The starting design was an antibody Fv modelled against the ribonuclease VapC, with its heavy chain (HC) over an acidic loop and its light chain (LC) against the neighbouring helices.

Target: MAVDDIVVDAEPLIAYYWDEAGADTVDDVLEEVETGHRDGAISTVTCTEVEYVCARDDPEQASAYVDRIRNWFTVVDAETVWREAAAFKRDHTVALGDAYTLATAAEWDATAYVGADDDYDDITSVEIERFRQDGV

Starting design: VH: QVQLVQSGAEVKKPGASVKVSCKASGYTFTDYYIHWVRQAPGQGLEWMGRISADSGTTKYAPRLQDRVTMTRDTSTSTVYMELSSLRSEDTAVYYCARLGDRSGDDYWGQGTTVTVSS VL: DVVMTQSPLSLPVTLGQPASISCKSSQSVVKHNGIQALHWFQQRPGQSPRRLIYKASNRDSGVPDRFSGSGSGTDFTLKISRVEAEDVGVYYCMQMREPPYTFGQGTRLEIK

Numbering is sequential along each chain. Binder residues carry HC or LC, and all others belong to the target. The structures were computed, and every binding outcome was judged from those models rather than measured.

HC Y33 lay along target E20 to D24, while HC R50 and HC K59 formed salt bridges with D24. HC R102 reached E11 and E20, and LC K31 paired with D19. LC H32, LC N33 and LC I35 covered an aromatic surface comprising Y16, Y17, Y65 and W72. This design was the first template, meaning the best design so far, from which each candidate was made.

## Candidate 1

With HC Y32N + HC R102A, predicted binding weakened sharply, and no reliable pose emerged. HC Y32 had only grazed the target, whereas HC R102 had paired with E11 and E20 and rested against I14 and W18. Alanine lacks that charge and reach, although the changes were not separated.

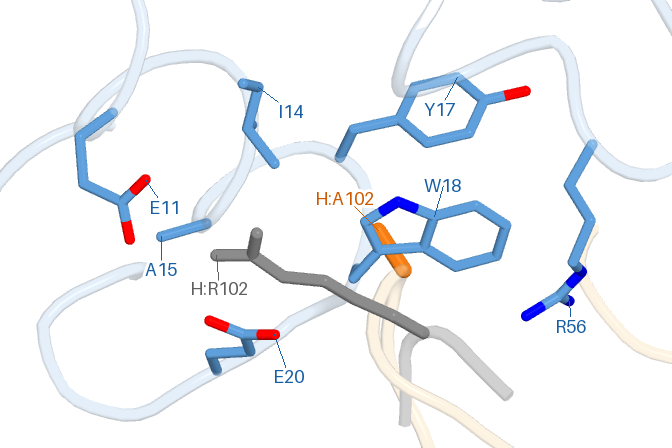
HC R102A, overlaid on the template's pose near target E11, W18 and E20, with the old side chain gray, the new one orange and target residues blue. Here and below, any dashes link polar atoms that lie close in one sampled model; only those that persist from model to model count as bonds in the text.

## Candidate 2

Versus the template, the LC K31N variant was predicted to be a far weaker binder. The lysine had leaned on Y16 and formed a salt bridge with D19. Asparagine, shorter and neutral, probably sacrificed that pairing, but the complex was too uncertain to inspect.

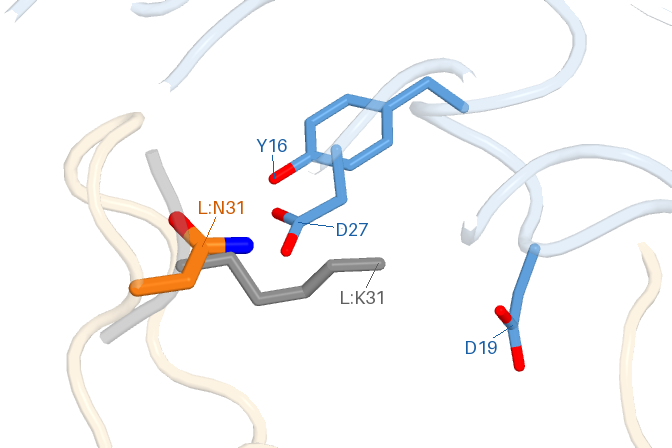
LC K31N, overlaid on the template's pose beside target Y16, D19 and D27.

## Candidate 3

LC K31W was expected to leave the antibody much less able to bind, and gave no dependable pose. Tryptophan might in principle stack on Y16, but here aromatic bulk seemed no substitute for a positive charge near D19.

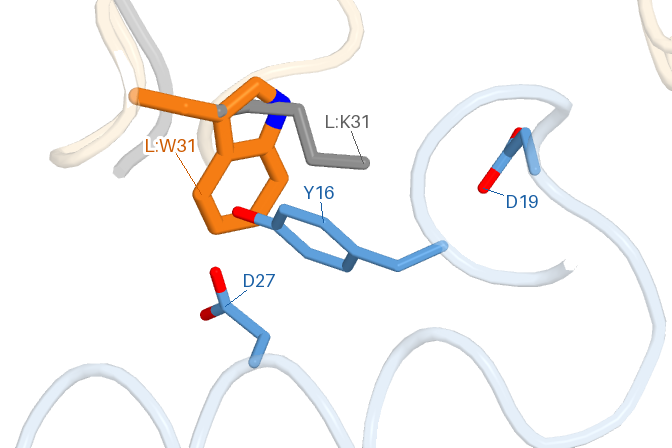
LC K31W, overlaid on the template's pose beside target Y16, D19 and D27.

## Candidate 4

Swapped into the template, HC T30N + HC Y33F severely impaired modelled binding, leaving the antibody's placement uncertain. HC T30 had touched G135, and HC Y33 had hydrogen-bonded to D24 and the backbone from G22 to D24. Phenylalanine keeps the ring but lacks the hydroxyl, a plausible though unisolated cause.

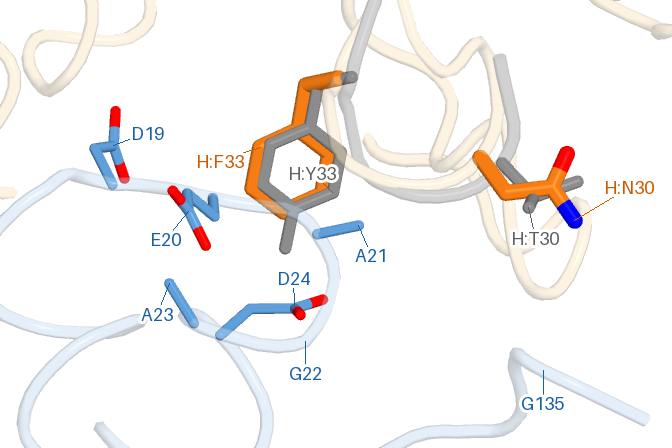
HC Y33F + HC T30N, with target D19 through D24 and G135.

## Candidate 5

With LC N33H + LC G34P, predicted binding held roughly steady. LC position 33 exchanged contact with Y65 and W72 for R68, while proline met Q61, A64 and Y65 where glycine had only brushed R68. Elsewhere, LC H32 gained a hydrogen bond to D27 and HC R102 lost its salt bridge with E11. Gains and losses apparently balanced, and the template was retained.

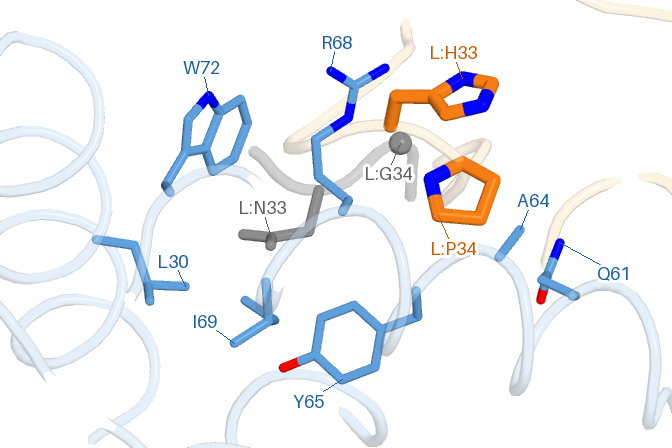
LC N33H + LC G34P, with target Q61, A64, Y65, R68 and W72.

## Candidate 6

Against the template, HC Y33L + LC K31I was computed to be much the weaker binder, with no trustworthy pose. These aliphatic side chains could reproduce neither the tyrosine's hydrogen bonds around D24 nor the lysine's salt bridge with D19. Either loss may have contributed.

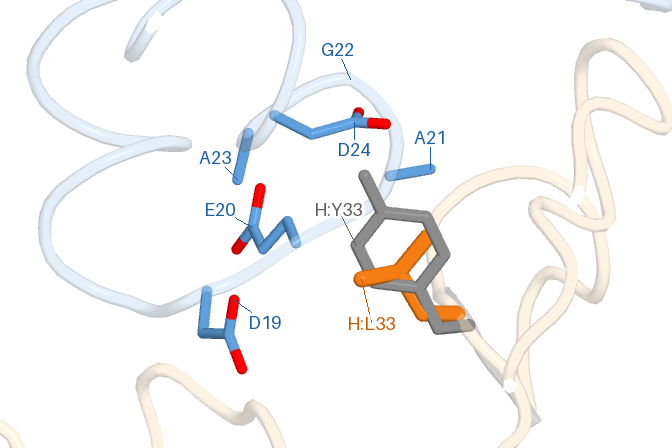
HC Y33L, beside target D19 through D24.

## Candidate 7

HC Y33M + HC R102N was predicted to leave the antibody far less able to bind. No convincing complex formed in the model. Methionine lacks the hydroxyl suited to D24, and asparagine cannot form salt bridges with E11 and E20, so both sites may have suffered.

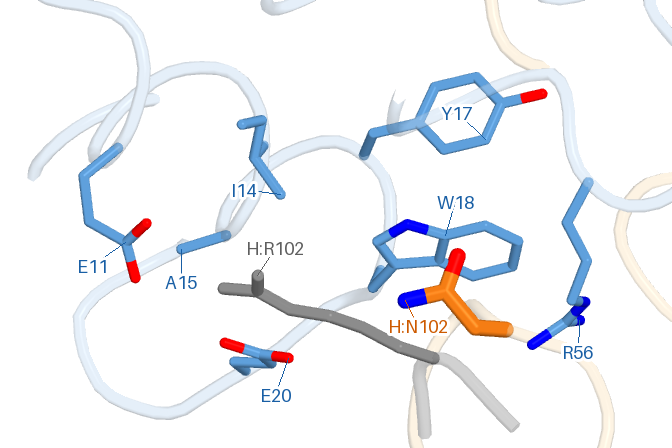
HC R102N, overlaid on the template's pose near target E11, I14, W18 and E20.

## Candidate 8

Introduced alone, HC R102S greatly impaired computed binding, and the pose became unreliable. Serine is uncharged and too short to span E11, I14, W18 and E20 as arginine had. This template therefore appeared to depend on those contacts.

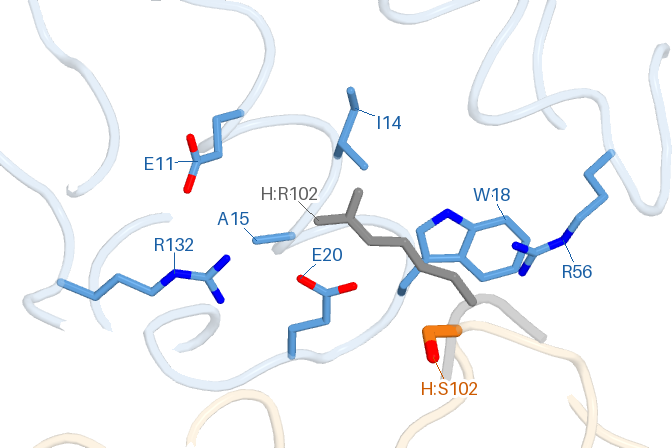
HC R102S, with target E11, I14, W18, E20 and R132.

## Candidate 9

With HC D31N + HC R102S, predicted binding again fell steeply, without a well-defined pose. HC D31 had bonded to A21 backbone to backbone, which asparagine could in principle also do. The serine change had sufficed for such a drop in candidate 8, and neutralizing the aspartate brought no rescue.

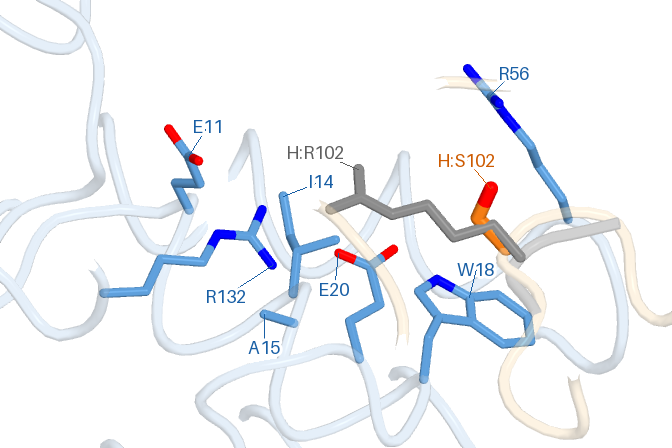
HC R102S, with target E11, W18, E20, R56 and R132.

## Candidate 10

Versus the template, the LC H32R variant was predicted to be the stronger binder. Histidine had contacted E31 and W72 and hydrogen-bonded to E34. Arginine kept that packing, added L30 and formed salt bridges with D27, E31 and E34. A long cationic side chain probably suited this acidic helix face well enough to outweigh packing lost elsewhere at Y16 and Q61. This candidate became the template.

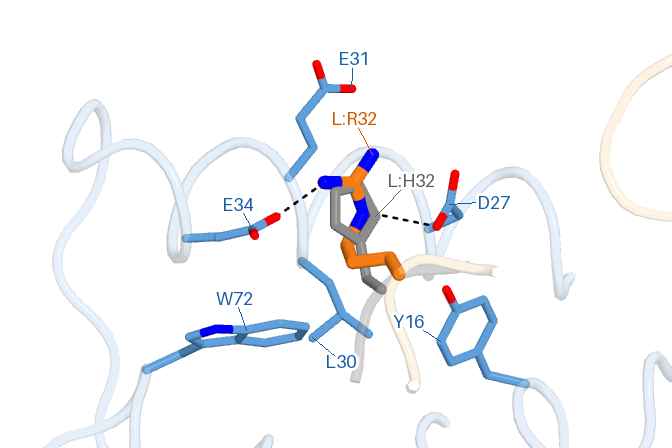
LC H32R, with target D27, L30, E31, E34 and W72.

## Candidate 11

LC R32F + LC N33I was expected to make the antibody much less able to bind. Phenylalanine still lay against L30, E31 and W72 but formed no salt bridges. Isoleucine retained the asparagine's contacts with Y16 and Y65 and added R68. Lost charge pairing was thus the likelier explanation, though neither change was tested alone.

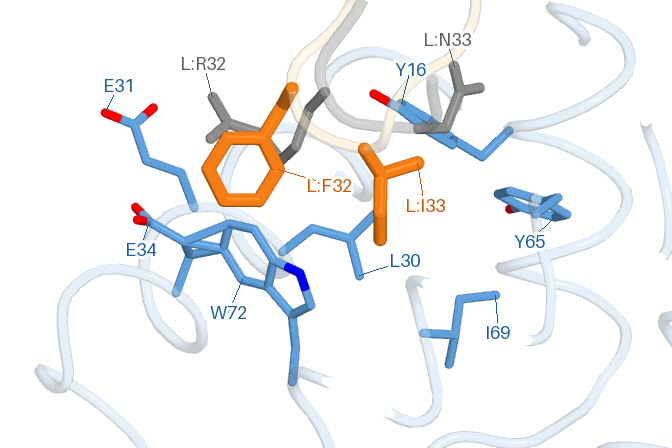
LC R32F + LC N33I, with target Y16, L30, E31, E34, Y65 and W72.

## Candidate 12

Swapped into the template, LC R32K + LC N58I scarcely altered modelled binding. Lysine kept the E34 salt bridge and W72 contact but gave up D27 and E31. Isoleucine traded a hydrogen bond to Q61 for packing against D57, D58 and Q61. The remaining charge pairing may have sufficed, or the new packing may have compensated. Neither change was kept.

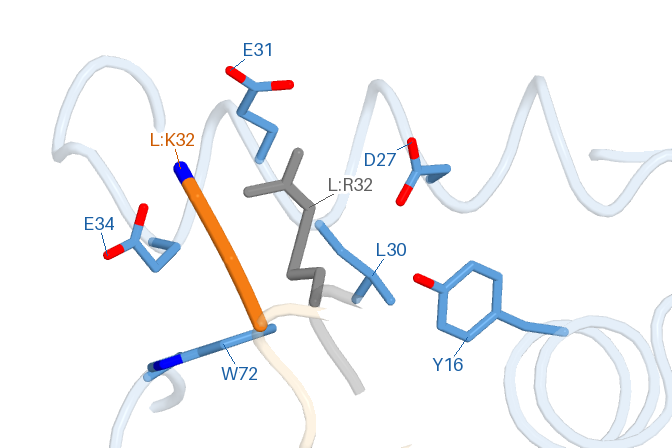
LC R32K, with target D27, E31, E34 and W72.

## Candidate 13

With HC S52D + LC R97A, predicted binding improved. Where serine had hardly reached A21, aspartate packed against it and hydrogen-bonded to the G22 backbone. LC R97, initially paired with D27, had no persistent target contact in this template, and neither did alanine. A closer hold on the loop may explain the gain, despite some contact lost at Q133 and Q61, but the changes were not separated. Both were carried forward.

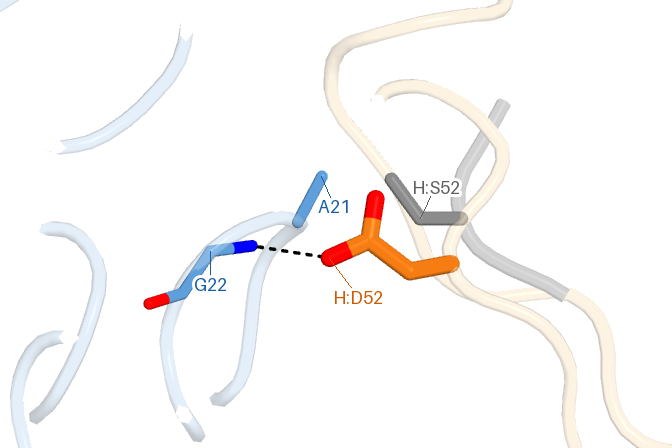
HC S52D, beside target A21 and G22.

## Candidate 14

Relative to the new template, HC T28M + HC D52L was computed to be a far weaker binder and could not be placed reliably. HC T28 had made no lasting contact. Suspicion therefore fell mainly on leucine, whose side chain cannot accept the hydrogen bond from the G22 backbone.

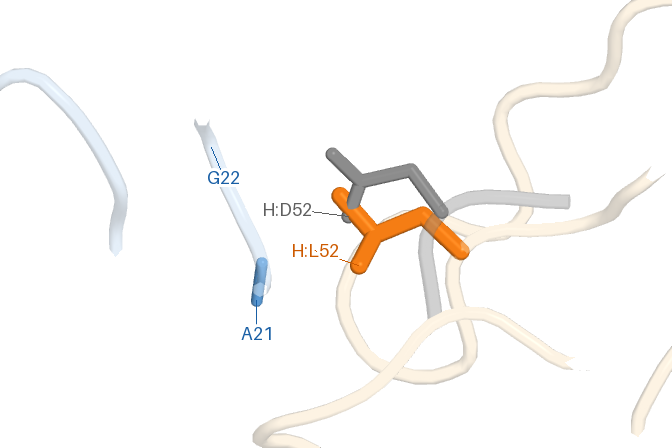
HC D52L, beside target A21 and G22.

## Candidate 15

HC Y33T + LC K31L was predicted to leave the antibody less able to bind. Threonine merely skimmed E20 and A21, losing the tyrosine's broad packing and hydrogen bonds to A23 and D24. Salt bridges from other HC residues to E11, D19 and D24 also disappeared. LC K31 had only grazed Y16 in this template and leucine made no stable contact, so the tyrosine's removal probably mattered more.

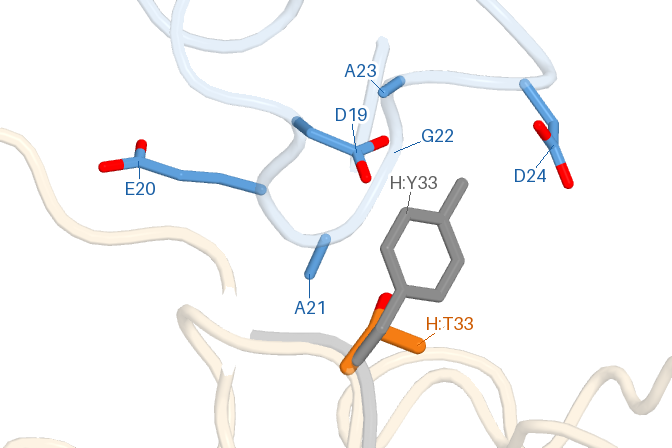
HC Y33T, beside target D19 through D24.

## Candidate 16

Placed in the template, HC R102S + LC N33L greatly boosted predicted binding, and both changes were kept. LC N33 had hydrogen-bonded to Y16 and touched Y65 and W72. Leucine settled among L30, Y65, R68, I69 and W72, a largely hydrophobic patch that plausibly preferred it.

Serine gave up the arginine's salt bridges but still contacted W18 and hydrogen-bonded to E20. It also removed a positive charge near R132, which now paired with HC D54. The same change had been very costly in candidate 8, so a firmer interface elsewhere may have made the arginine dispensable. Whether serine helped or was merely tolerated remained unresolved.

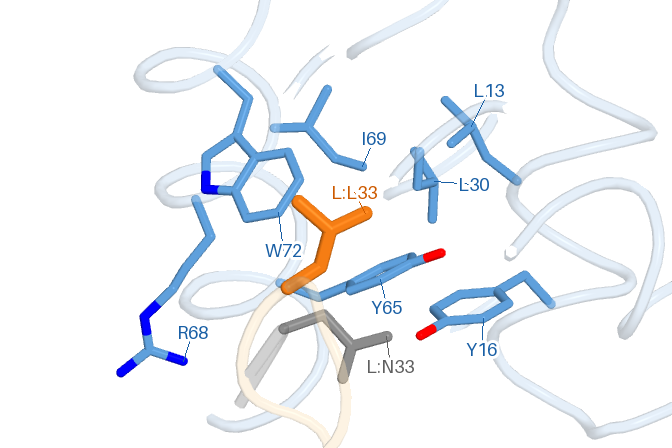
LC N33L, with target L30, Y65, R68, I69 and W72.

## Final design and predicted preferences

Candidate 16 was the best overall and was predicted to bind far better than the start. It carried HC S52D + HC R102S + LC H32R + LC N33L + LC R97A.

Final design: VH: QVQLVQSGAEVKKPGASVKVSCKASGYTFTDYYIHWVRQAPGQGLEWMGRIDADSGTTKYAPRLQDRVTMTRDTSTSTVYMELSSLRSEDTAVYYCARLGDSSGDDYWGQGTTVTVSS VL: DVVMTQSPLSLPVTLGQPASISCKSSQSVVKRLGIQALHWFQQRPGQSPRRLIYKASNRDSGVPDRFSGSGSGTDFTLKISRVEAEDVGVYYCMQMAEPPYTFGQGTRLEIK

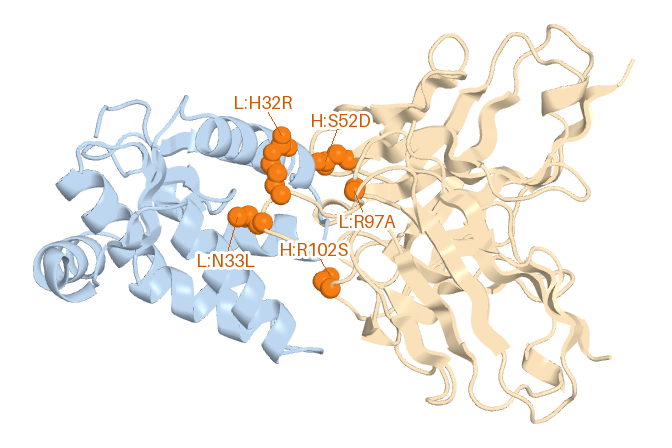
The whole final complex, with the target pale blue, the binder pale orange and side chains differing from the start as orange spheres.

Along target D19 to D24, the predictions favored polar complementarity: tyrosine at HC 33 for packing and hydrogen bonds, an acceptor such as aspartate at HC 52, and positive charges at HC 50, HC 59 and LC 31. On the helices, they favored a long cation at LC 32, facing D27, E31 and E34, beside aliphatic residues at LC 33 and LC 35 that covered the aromatic surface around Y65.

HC 102 depended on context, with arginine preferred in the starting design and serine succeeding only alongside LC L33 and the other retained changes. Candidates that replaced HC Y33, removed the charge at LC 31 or from LC R32, or put leucine at HC 52 were all predicted to bind worse. Those changes were the ones to avoid, although among them only the LC 31 effect was shown in isolation.